# Shaping a minibinder against a cyanobacterial O-methyltransferase domain

The target is an O-methyltransferase domain-containing protein from Cyanobacteriota, and the binder is a 92-residue miniprotein. Every structure and binding effect described here comes from computation, not measurement.

Target sequence: MSTLWYATRAQTIWAVEDNQSWYDKVQRMLAEQGRQNLNYLFTQEKEAYVSFGESSPEGFDLIVVDGSYRSACVLQGAKLLRPGGILYLDNSDMDVQPEGGDMRVAESHLRDLAKTWKTIPVEVTDFVPGLFFVTQGMYVQRPLVKS

Starting design: GRRILIYPPSRRRLPSFERERRRFRKLYRKLRREGYRISAEDWEAFIDEVEPLARREAELQERYGEEVGEAWARRRSNSPAYQRRLRRLLAR

The two are predicted to dock like this:
């Protein structure tokens, strides 16, 4: 889903981009729309990319992993996710990645989180009406804190 | 307050049409398990209808840029006639 779509629906959105031309395009569209609820970073450095949300003091209710370095981003997402939050890992174009590849490791991390949180990962498979594209992903929800 | 962190894809991914056909065929089995009544023949006909449209979108993107291809695809997918066809196809 587009960063701009999320910006219309969230109180606060953080996004990190590693493609310069796409970053510039989104920046122009944000300026045209006057949106100010987006913290948007361009970086091609892995550490800066993965750790981007770390400066948020309150963490996140939803974390979407659909970019680069997915295994590292899942581990980082687990640290930044608020109680009751959802960590979603997209796999719409990664079915062919080999055993031991980054996508497979990311999936393993998410299943380990589910075990830690005593929950079951939810697998999603559907299609986008009007597009020739099957959507696929998996998410876990962090439990609420007991009072 | 909803607070969202996104690691988005860098660009819109173009499909491998052969791979996507296989994935659509796998999706059919899931639809049957969930109680949708669509026949295998009707699902194959739907795939055969949509794939050429996706190839046309890819051609427009290559020739005129991503925004042109996306605009063409969005107009088609948002049409009421197409939406009615989807509802009939996915009847339970």
């Amino acid at each position: 889903m587009s960063t701009l779509w999320y910006a219309t629906r969230a109180q606060t959105i953080w996004a990190v981009e590693d493609n310069q031309s796409w970053y510039d395009k989104v920046q122009r569209m944000l300026a045209e729309q006057g949106r100010q609820n987006l913290n948007y970073l361009f970086t091609q450095e892995k550490e800066a990319y993965v750790s981007f949300g770390e400066s948020s003091p309150e963490g996140f209710d939803l974390i979407v992993v659909d970019g680069s370095y997915r295994s590292a981003c899942v581990l980082q997402g687990a640290k930044l996710l608020r109680p009751g939050g959802i960590l979603y890992l997209d796999n719409s174009d990664m079915d062919v990645q080999p055993e031991g590849g980054d996508m497979r490791v990311a999936e393993s991390h998410l299943r380990d989180l589910a075990k830690t949180w005593k929950t079951i990962p939810v697998e999603v498979t559907d299609f986008v009406p009007g597009l020739f594209f099957v959507t696929q992903g998996m998410y876990v929800q962090r439990p609420l804190v007991k009072s | 307050g909803r607070r969202i962190l996104i690691y988005p894809p860098s660009r819109r991914r173009l499909p491998s049409f052969e791979r996507e056909r296989r994935r659509f065929r796998k999706l059919y089995r899931k639809l049957r398990r969930e109680g949708y009544r669509i026949s295998a023949e009707d699902w194959e006909a739907f795939i055969d209808e949509v794939e050429p449209l996706a190839r046309r979108e890819a051609e427009l993107q290559e020739r005129y840029g991503e925004e042109v291809g996306e605009a063409w695809a969005r107009r088609r997918s948002n049409s009421p006639a197409y939406q009615r066809r989807l509802r009939r196809l996915l009847a339970r």

The starting design sits on two patches. Its single strand, Arg3 to Tyr7, forms backbone hydrogen bonds with target residues from Thr12 to Val16 on one side and Asp61 to Gly67 on the other. Its four helices gather around the target's Thr125 to Val134, a stretch that includes Phe127, Phe132 and Phe133.

Each round makes two substitutions in the best design so far and is compared with it. Substituted residues always belong to the binder.

## Round 1

Leucine goes in place of Glu57, a helix 2 residue that grazes target Leu131, and alanine in place of Glu70, which has no lasting target contact from helix 3. Predicted affinity increases greatly, and both substitutions are carried forward.

Leu57 packs against target Phe133, while Ala70 stays clear of the target. Exchanging a carboxylate for a hydrocarbon plausibly suits this oily loop, although either substitution could contribute.

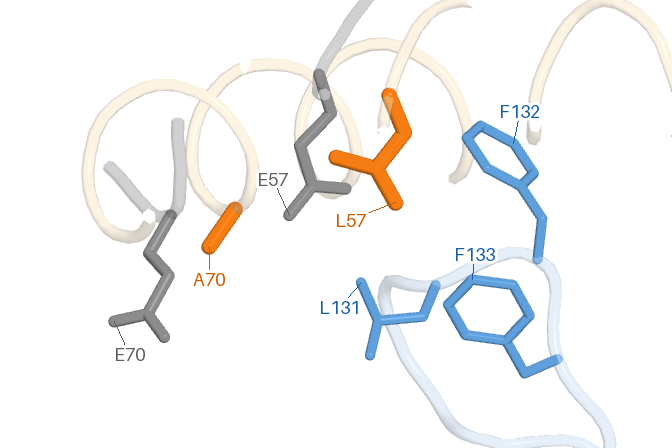
Leucine in place of Glu57 and alanine in place of Glu70, with target Leu131, Phe132 and Phe133; close-ups show old side chains gray, new ones orange and target residues blue. Throughout, dashed lines are the polar contacts of just the one model drawn; the text follows the consensus of the predictions, so the two can differ.

## Round 2

This round puts glycine in place of Pro9, a loop residue resting on target Asp66, and leucine in place of Ala73, which meets target Phe132 from helix 3. The modelled interface deteriorates sharply, so neither is kept.

Gly9 hydrogen-bonds to Asp66 and Leu73 additionally reaches target Leu131, but binder Ser77 loses Phe132. A looser loop or crowding at position 73 may outweigh the new contacts.

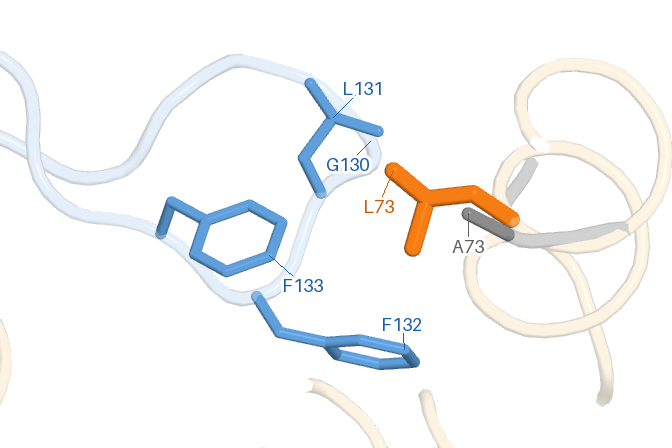
Leucine in place of Ala73, with target Gly130 through Phe133.

## Round 3

In helix 1 we put lysine in place of Arg22, which brushes target Asp95 and Val96, and asparagine in place of Leu27, which packs against target Thr125, Asp126, Phe127 and Val134. The pair is predicted to be severely damaging and is discarded.

Lys22 only skims Val96, and Asn27 leaves all four partners for target Gln136. A polar amide is probably a poor match for the largely nonpolar surface that leucine covers.

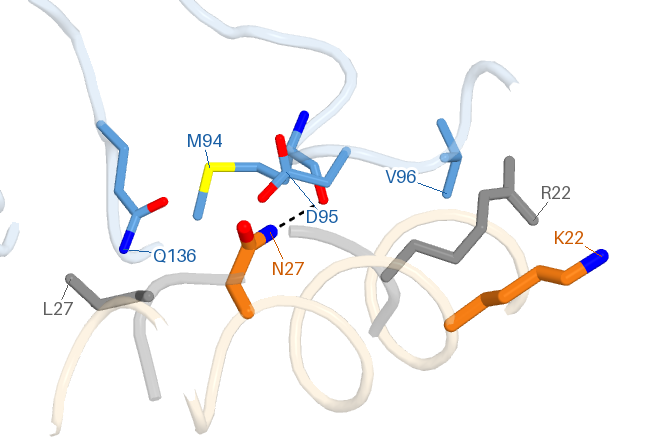
Asparagine in place of Leu27 and lysine in place of Arg22, with target Met94, Asp95, Val96 and Gln136.

## Round 4

Next comes phenylalanine in place of Arg11, a loop residue just reaching target Trp22, with histidine in place of Trp43, which lies against target Phe127 from helix 2. Predicted affinity decreases steeply, and both are dropped.

Neither new residue holds a target contact. The smaller, more polar histidine may be unable to cover Phe127, though position 11 could also matter.

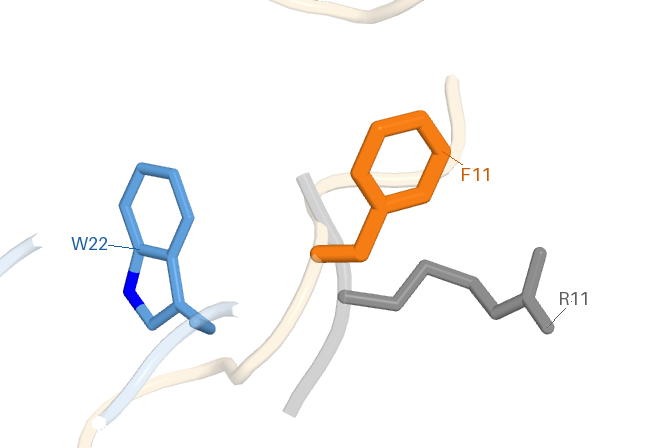
Phenylalanine in place of Arg11, with target Trp22.

## Round 5

The strand receives leucine in place of Ile4, whose side chain touches target Tyr6, Ala10 and Leu62. Helix 2 receives proline in place of Leu53, a neighbor of target Phe132. The modelled interface deteriorates, and the best design so far stands.

Leu4 keeps its partners and adds target Ile13, while Pro53 still touches Phe132. Proline lacks the amide hydrogen that a helix needs, so backbone strain is one plausible cause.

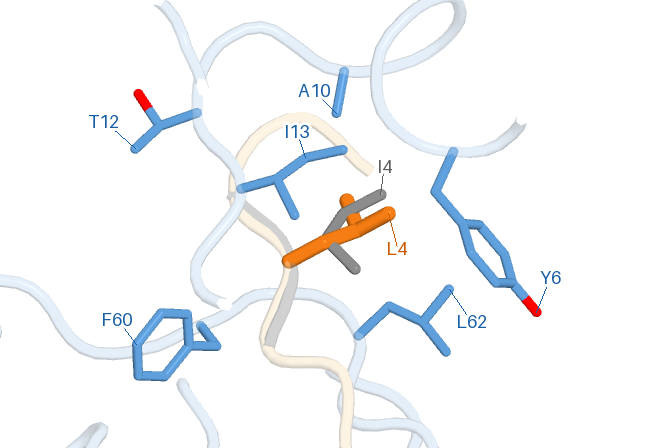
Leucine in place of Ile4, with target Tyr6, Ala10, Ile13 and Leu62.

## Round 6

Here alanine stands in place of Pro15, a loop residue packed against target Phe133, and histidine in place of Tyr82, which meets target Phe132 from helix 4. Together they are predicted to be highly damaging and are set aside.

Ala15 loses Phe133, whereas His82 retains Phe132. Both new side chains are smaller, which may leave these target rings less well enclosed.

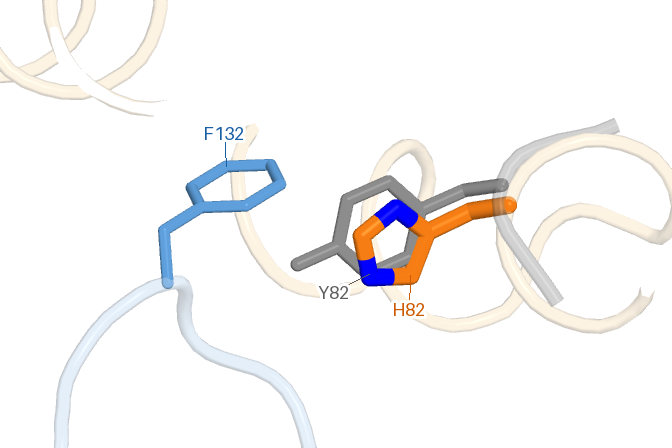
Histidine in place of Tyr82, with target Phe132.

## Round 7

We try alanine in place of Pro8, a loop residue in light contact with target Val16, Tyr49 and others, and glycine in place of Leu27, on the target patch around Phe127. A large decrease in predicted affinity follows, so neither stays.

Ala8 gains backbone hydrogen bonds to Val16 and Tyr49, but Gly27 has no lasting contact. Glycine removes the packing side chain and tends to weaken helices, which may explain the loss.

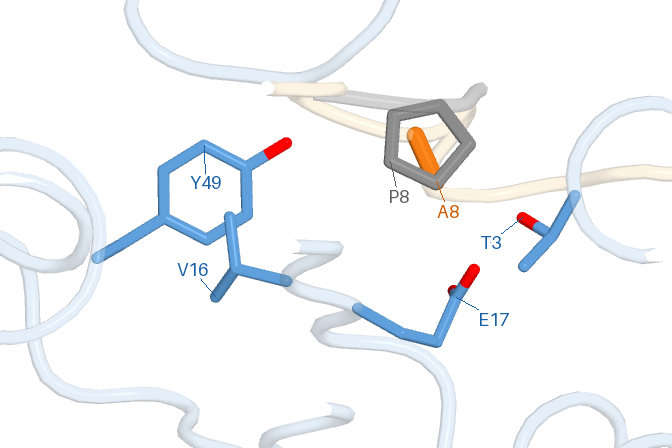
Alanine in place of Pro8, with target Thr3, Val16, Glu17 and Tyr49.

## Round 8

Methionine goes in place of Leu5, a strand residue nestled among target Trp14, Gly53, Phe60 and Ile63, and asparagine in place of Ala73, beside target Phe132. The modelled interface deteriorates markedly, and the pair is rejected.

Met5 trades Gly53 for target Phe52. Asn73 still touches Phe132, but binder Ser77 and Tyr82 lose it. As in round 2, a larger residue at 73 may displace its neighbors.

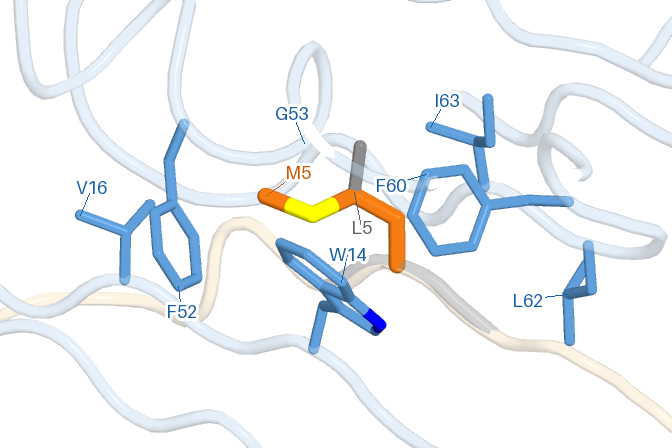
Methionine in place of Leu5, with target Trp14, Phe52, Gly53, Phe60 and Ile63.

## Round 9

Helix 1 takes lysine in place of Arg23, which bonds to target Asn91, Asp93 and the Val134 backbone, and isoleucine in place of Phe24, which packs against Val134. This combination is predicted to be very damaging and goes no further.

Lys23 keeps its packing but loses all three polar bonds, and Ile24 scarcely reaches Val134. Lysine preserves the charge, yet its single amino group probably cannot bridge several partners as arginine's guanidinium does.

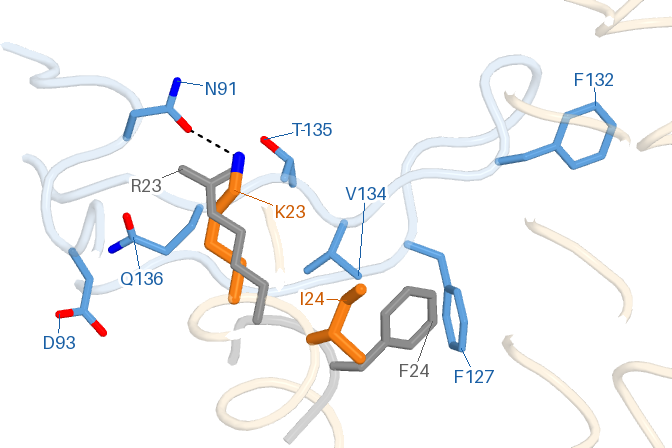
Lysine in place of Arg23 and isoleucine in place of Phe24, with target Asn91, Asp93, Val134 and Gln136.

## Round 10

Glycine in place of Pro9, next to target Asp66, now accompanies threonine in place of Leu27, which covers target Thr125, Asp126, Phe127 and Val134. Predicted affinity decreases, and neither is retained.

Gly9 again makes a backbone hydrogen bond with Asp66. Thr27 only grazes its patch, and binder Trp43 loses Phe127, suggesting that threonine is too short to support this cluster.

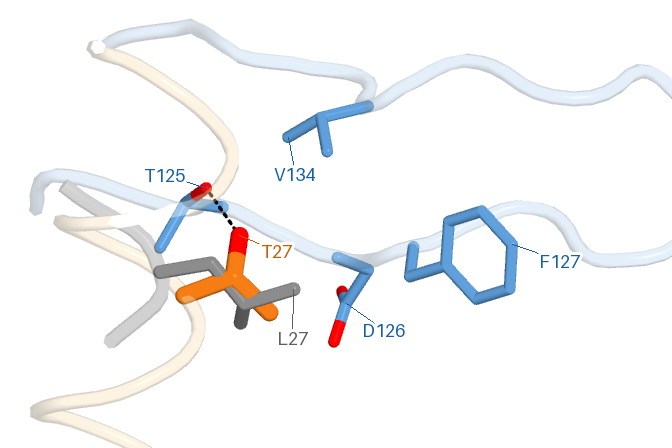
Threonine in place of Leu27, with target Thr125, Asp126, Phe127 and Val134.

## Round 11

This round puts arginine in place of Ile4, against target Tyr6, Ala10 and Leu62, and glutamine in place of Glu20, which touches target Phe133 and the Val134 backbone from helix 1. The modelled interface improves, and both join the best design so far.

Arg4 preserves the strand pairing and exchanges Tyr6 for target Arg9 and Ile13. Gln20 keeps glutamate's contacts. A neutral amide may sit more comfortably beside an aromatic ring, but the two effects cannot be separated.

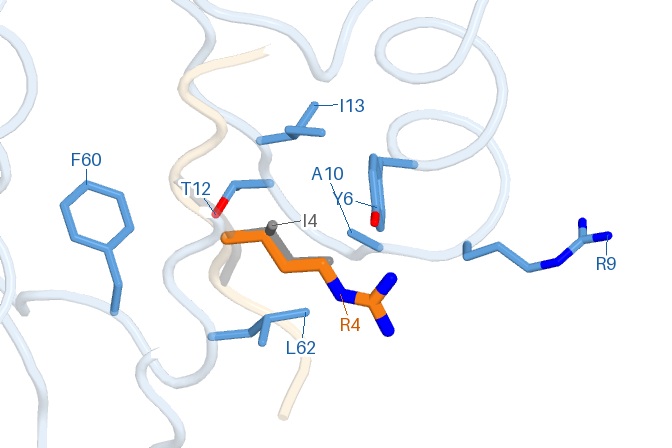
Arginine in place of Ile4, with target Tyr6, Arg9, Ala10, Ile13 and Leu62.

## Round 12

We put glutamate in place of Ile6, a strand residue touching target Tyr6 and Val64, and isoleucine in place of Leu86, which meets target Phe127 from helix 4. The result is predicted to be damaging, so both are abandoned.

Ile86 holds its contact. Glu6 keeps its backbone bonds but gives up both packing partners for target Ala15, probably because a charge fits poorly between them.

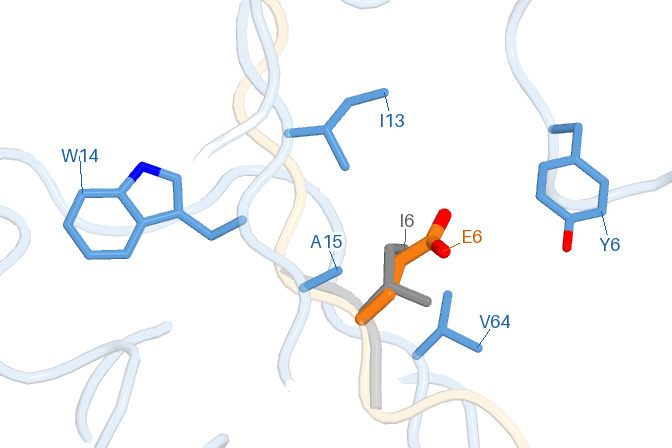
Glutamate in place of Ile6, with target Tyr6, Ala15 and Val64.

## Round 13

Helix 2 receives tryptophan in place of Ala54, which touches target Phe133, and helix 3 alanine in place of Arg76, which lies against target Phe132. The pair is predicted to be advantageous and is carried forward.

Trp54 packs against Phe133, Ala76 hardly reaches Phe132, and binder Phe24 gains target Phe127 and Phe133. The broad indole may complete an aromatic cluster, while removing arginine may also help.

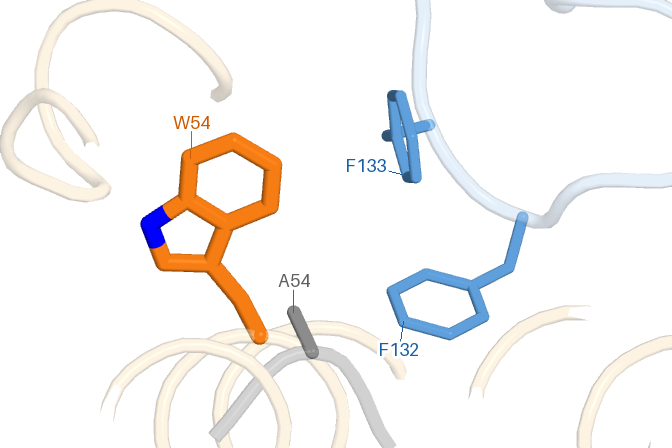
Tryptophan in place of Ala54, with target Phe132 and Phe133.

## Round 14

Leucine goes in place of Arg11, now without a lasting target contact, and arginine in place of Lys30, which bonds from helix 1 to the target's Thr125 backbone and Asp126. Predicted affinity decreases substantially, and neither is adopted.

Arg30 keeps both bonds and Leu11 stays away from the target, so their own contacts do not explain the result. Elsewhere, binder Arg23 loses target Asn91 and Thr135.

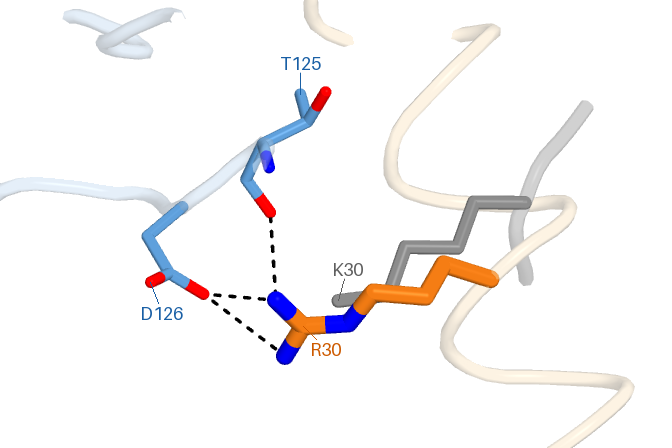
Arginine in place of Lys30, with target Thr125 and Asp126.

## Round 15

Methionine in place of Leu5, in the target pocket around Trp14 and Phe60, is paired with tryptophan in place of Leu53, against target Phe132. The modelled interface deteriorates, leaving the best design so far unchanged.

Met5 gains target Val16 and loses Gly53, while Trp53 retains Phe132. With proline also faring poorly at 53, leucine's shape may matter there, but the flexible methionine could equally be responsible.

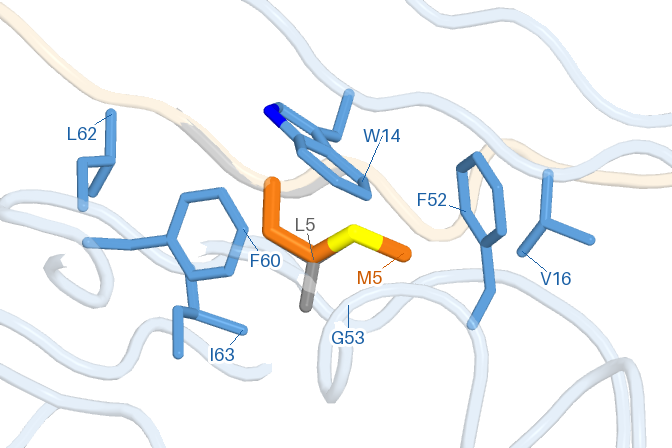
Methionine in place of Leu5, with target Trp14, Val16, Phe52, Gly53 and Phe60.

## Round 16

Here we have methionine in place of Leu27, on target Thr125, Phe127 and Val134, and aspartate in place of Ser77, which touches target Leu131 and hydrogen-bonds to the Phe132 backbone from helix 3. A steep decrease in predicted affinity rules the pair out.

Met27 keeps leucine's partners and adds target Asp126. Asp77 shifts its hydrogen bond to target Gly130 and loses Leu131. Placing charge against this hydrophobic loop is a likely cost.

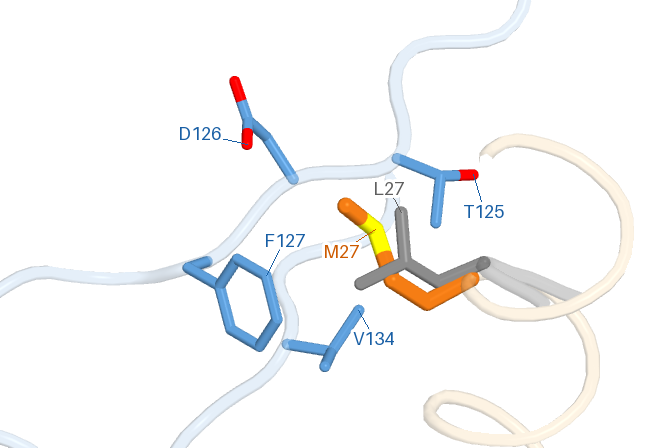
Methionine in place of Leu27, with target Thr125, Asp126, Phe127 and Val134.

## Round 17

The strand takes isoleucine in place of Arg4, beside target Leu62, and proline in place of Tyr7. That tyrosine packs among target Val16, Tyr49, Val50, Ile63, Val65 and Cys73 and makes backbone bonds to target Val64, Asp66 and Gly67. The change is predicted to be severely damaging and is discarded.

Pro7 makes only glancing contacts, and Ile4 touches target Phe60 without the former backbone bonds. Proline supplies neither an aromatic ring nor an amide hydrogen, so it probably unseats the strand.

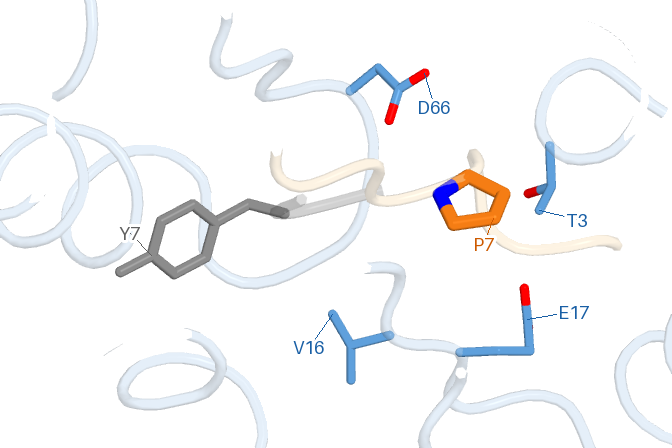
Proline in place of Tyr7, with target Thr3, Val16, Glu17 and Asp66.

## Round 18

Isoleucine in place of Arg4, beside target Leu62, now comes with glutamine in place of Arg19, which touches target Met94 from helix 1. The pair is predicted to be tolerated, with essentially no change, and the best design so far is retained.

Ile4 keeps the strand pairing and adds target Tyr6 and Ala10, while Gln19 adds hydrogen bonds to target Asp93. Unless the effects cancel, position 4 accepts either residue, pointing to Pro7 as the problem in round 17.

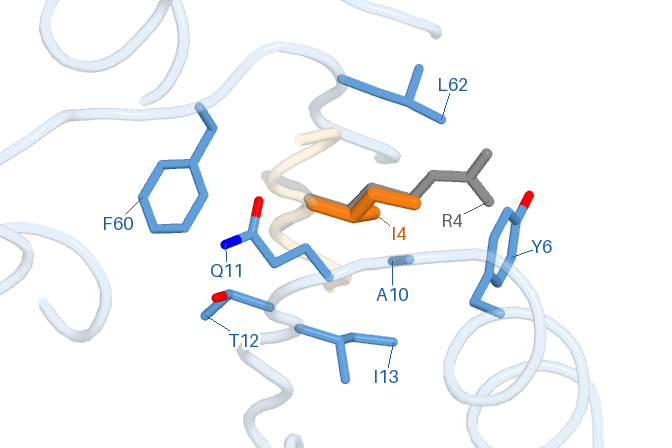
Isoleucine in place of Arg4, with target Tyr6, Ala10, Thr12 and Leu62.

## The resulting design

The overall best comes from round 13 and carries Arg4, Gln20, Trp54, Leu57, Ala70 and Ala76. Its interface is modelled with confidence, and its predicted affinity is far higher than at the start.

Final design: GRRRLIYPPSRRRLPSFERQRRRFRKLYRKLRREGYRISAEDWEAFIDEVEPLWRRLAELQERYGEEVGAAWARRASNSPAYQRRLRRLLAR

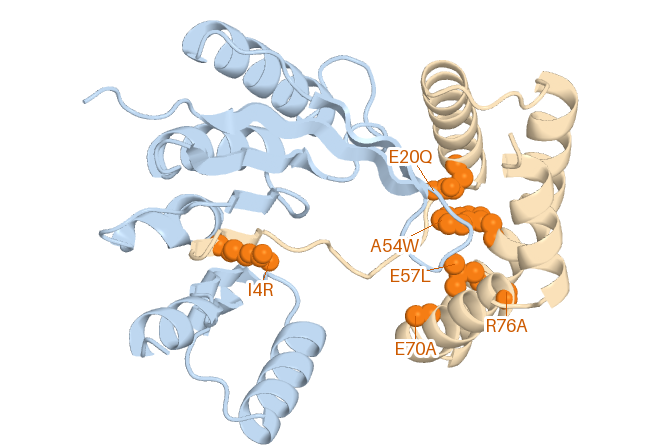
The whole final complex, with the target pale blue, the binder pale orange and side chains that differ from the start as orange spheres.

## What this target wants from a binder

Because substitutions come in pairs, preferences at single positions remain inferences. The predictions favor an unbroken binder strand, with Leu5 and Tyr7 filling nonpolar pockets and a hydrophobic residue at 6. Position 4 appears more permissive.

Around target Phe127, Phe132 and Phe133, they favor a hydrophobic cradle of binder Phe24, Leu27, Trp43, Leu53, Trp54, Leu57 and Tyr82, with small residues at 73 and 77. At its edge, they favor binder Arg23 for its polar network, Lys30 opposite target Asp126, and perhaps neutral Gln20.

The predictions argue against acidic side chains on these hydrophobic surfaces, shrinking the cradle's large residues, new prolines in the strand or helices, and replacing the binder's loop residues Pro8, Pro9, Arg11 and Pro15.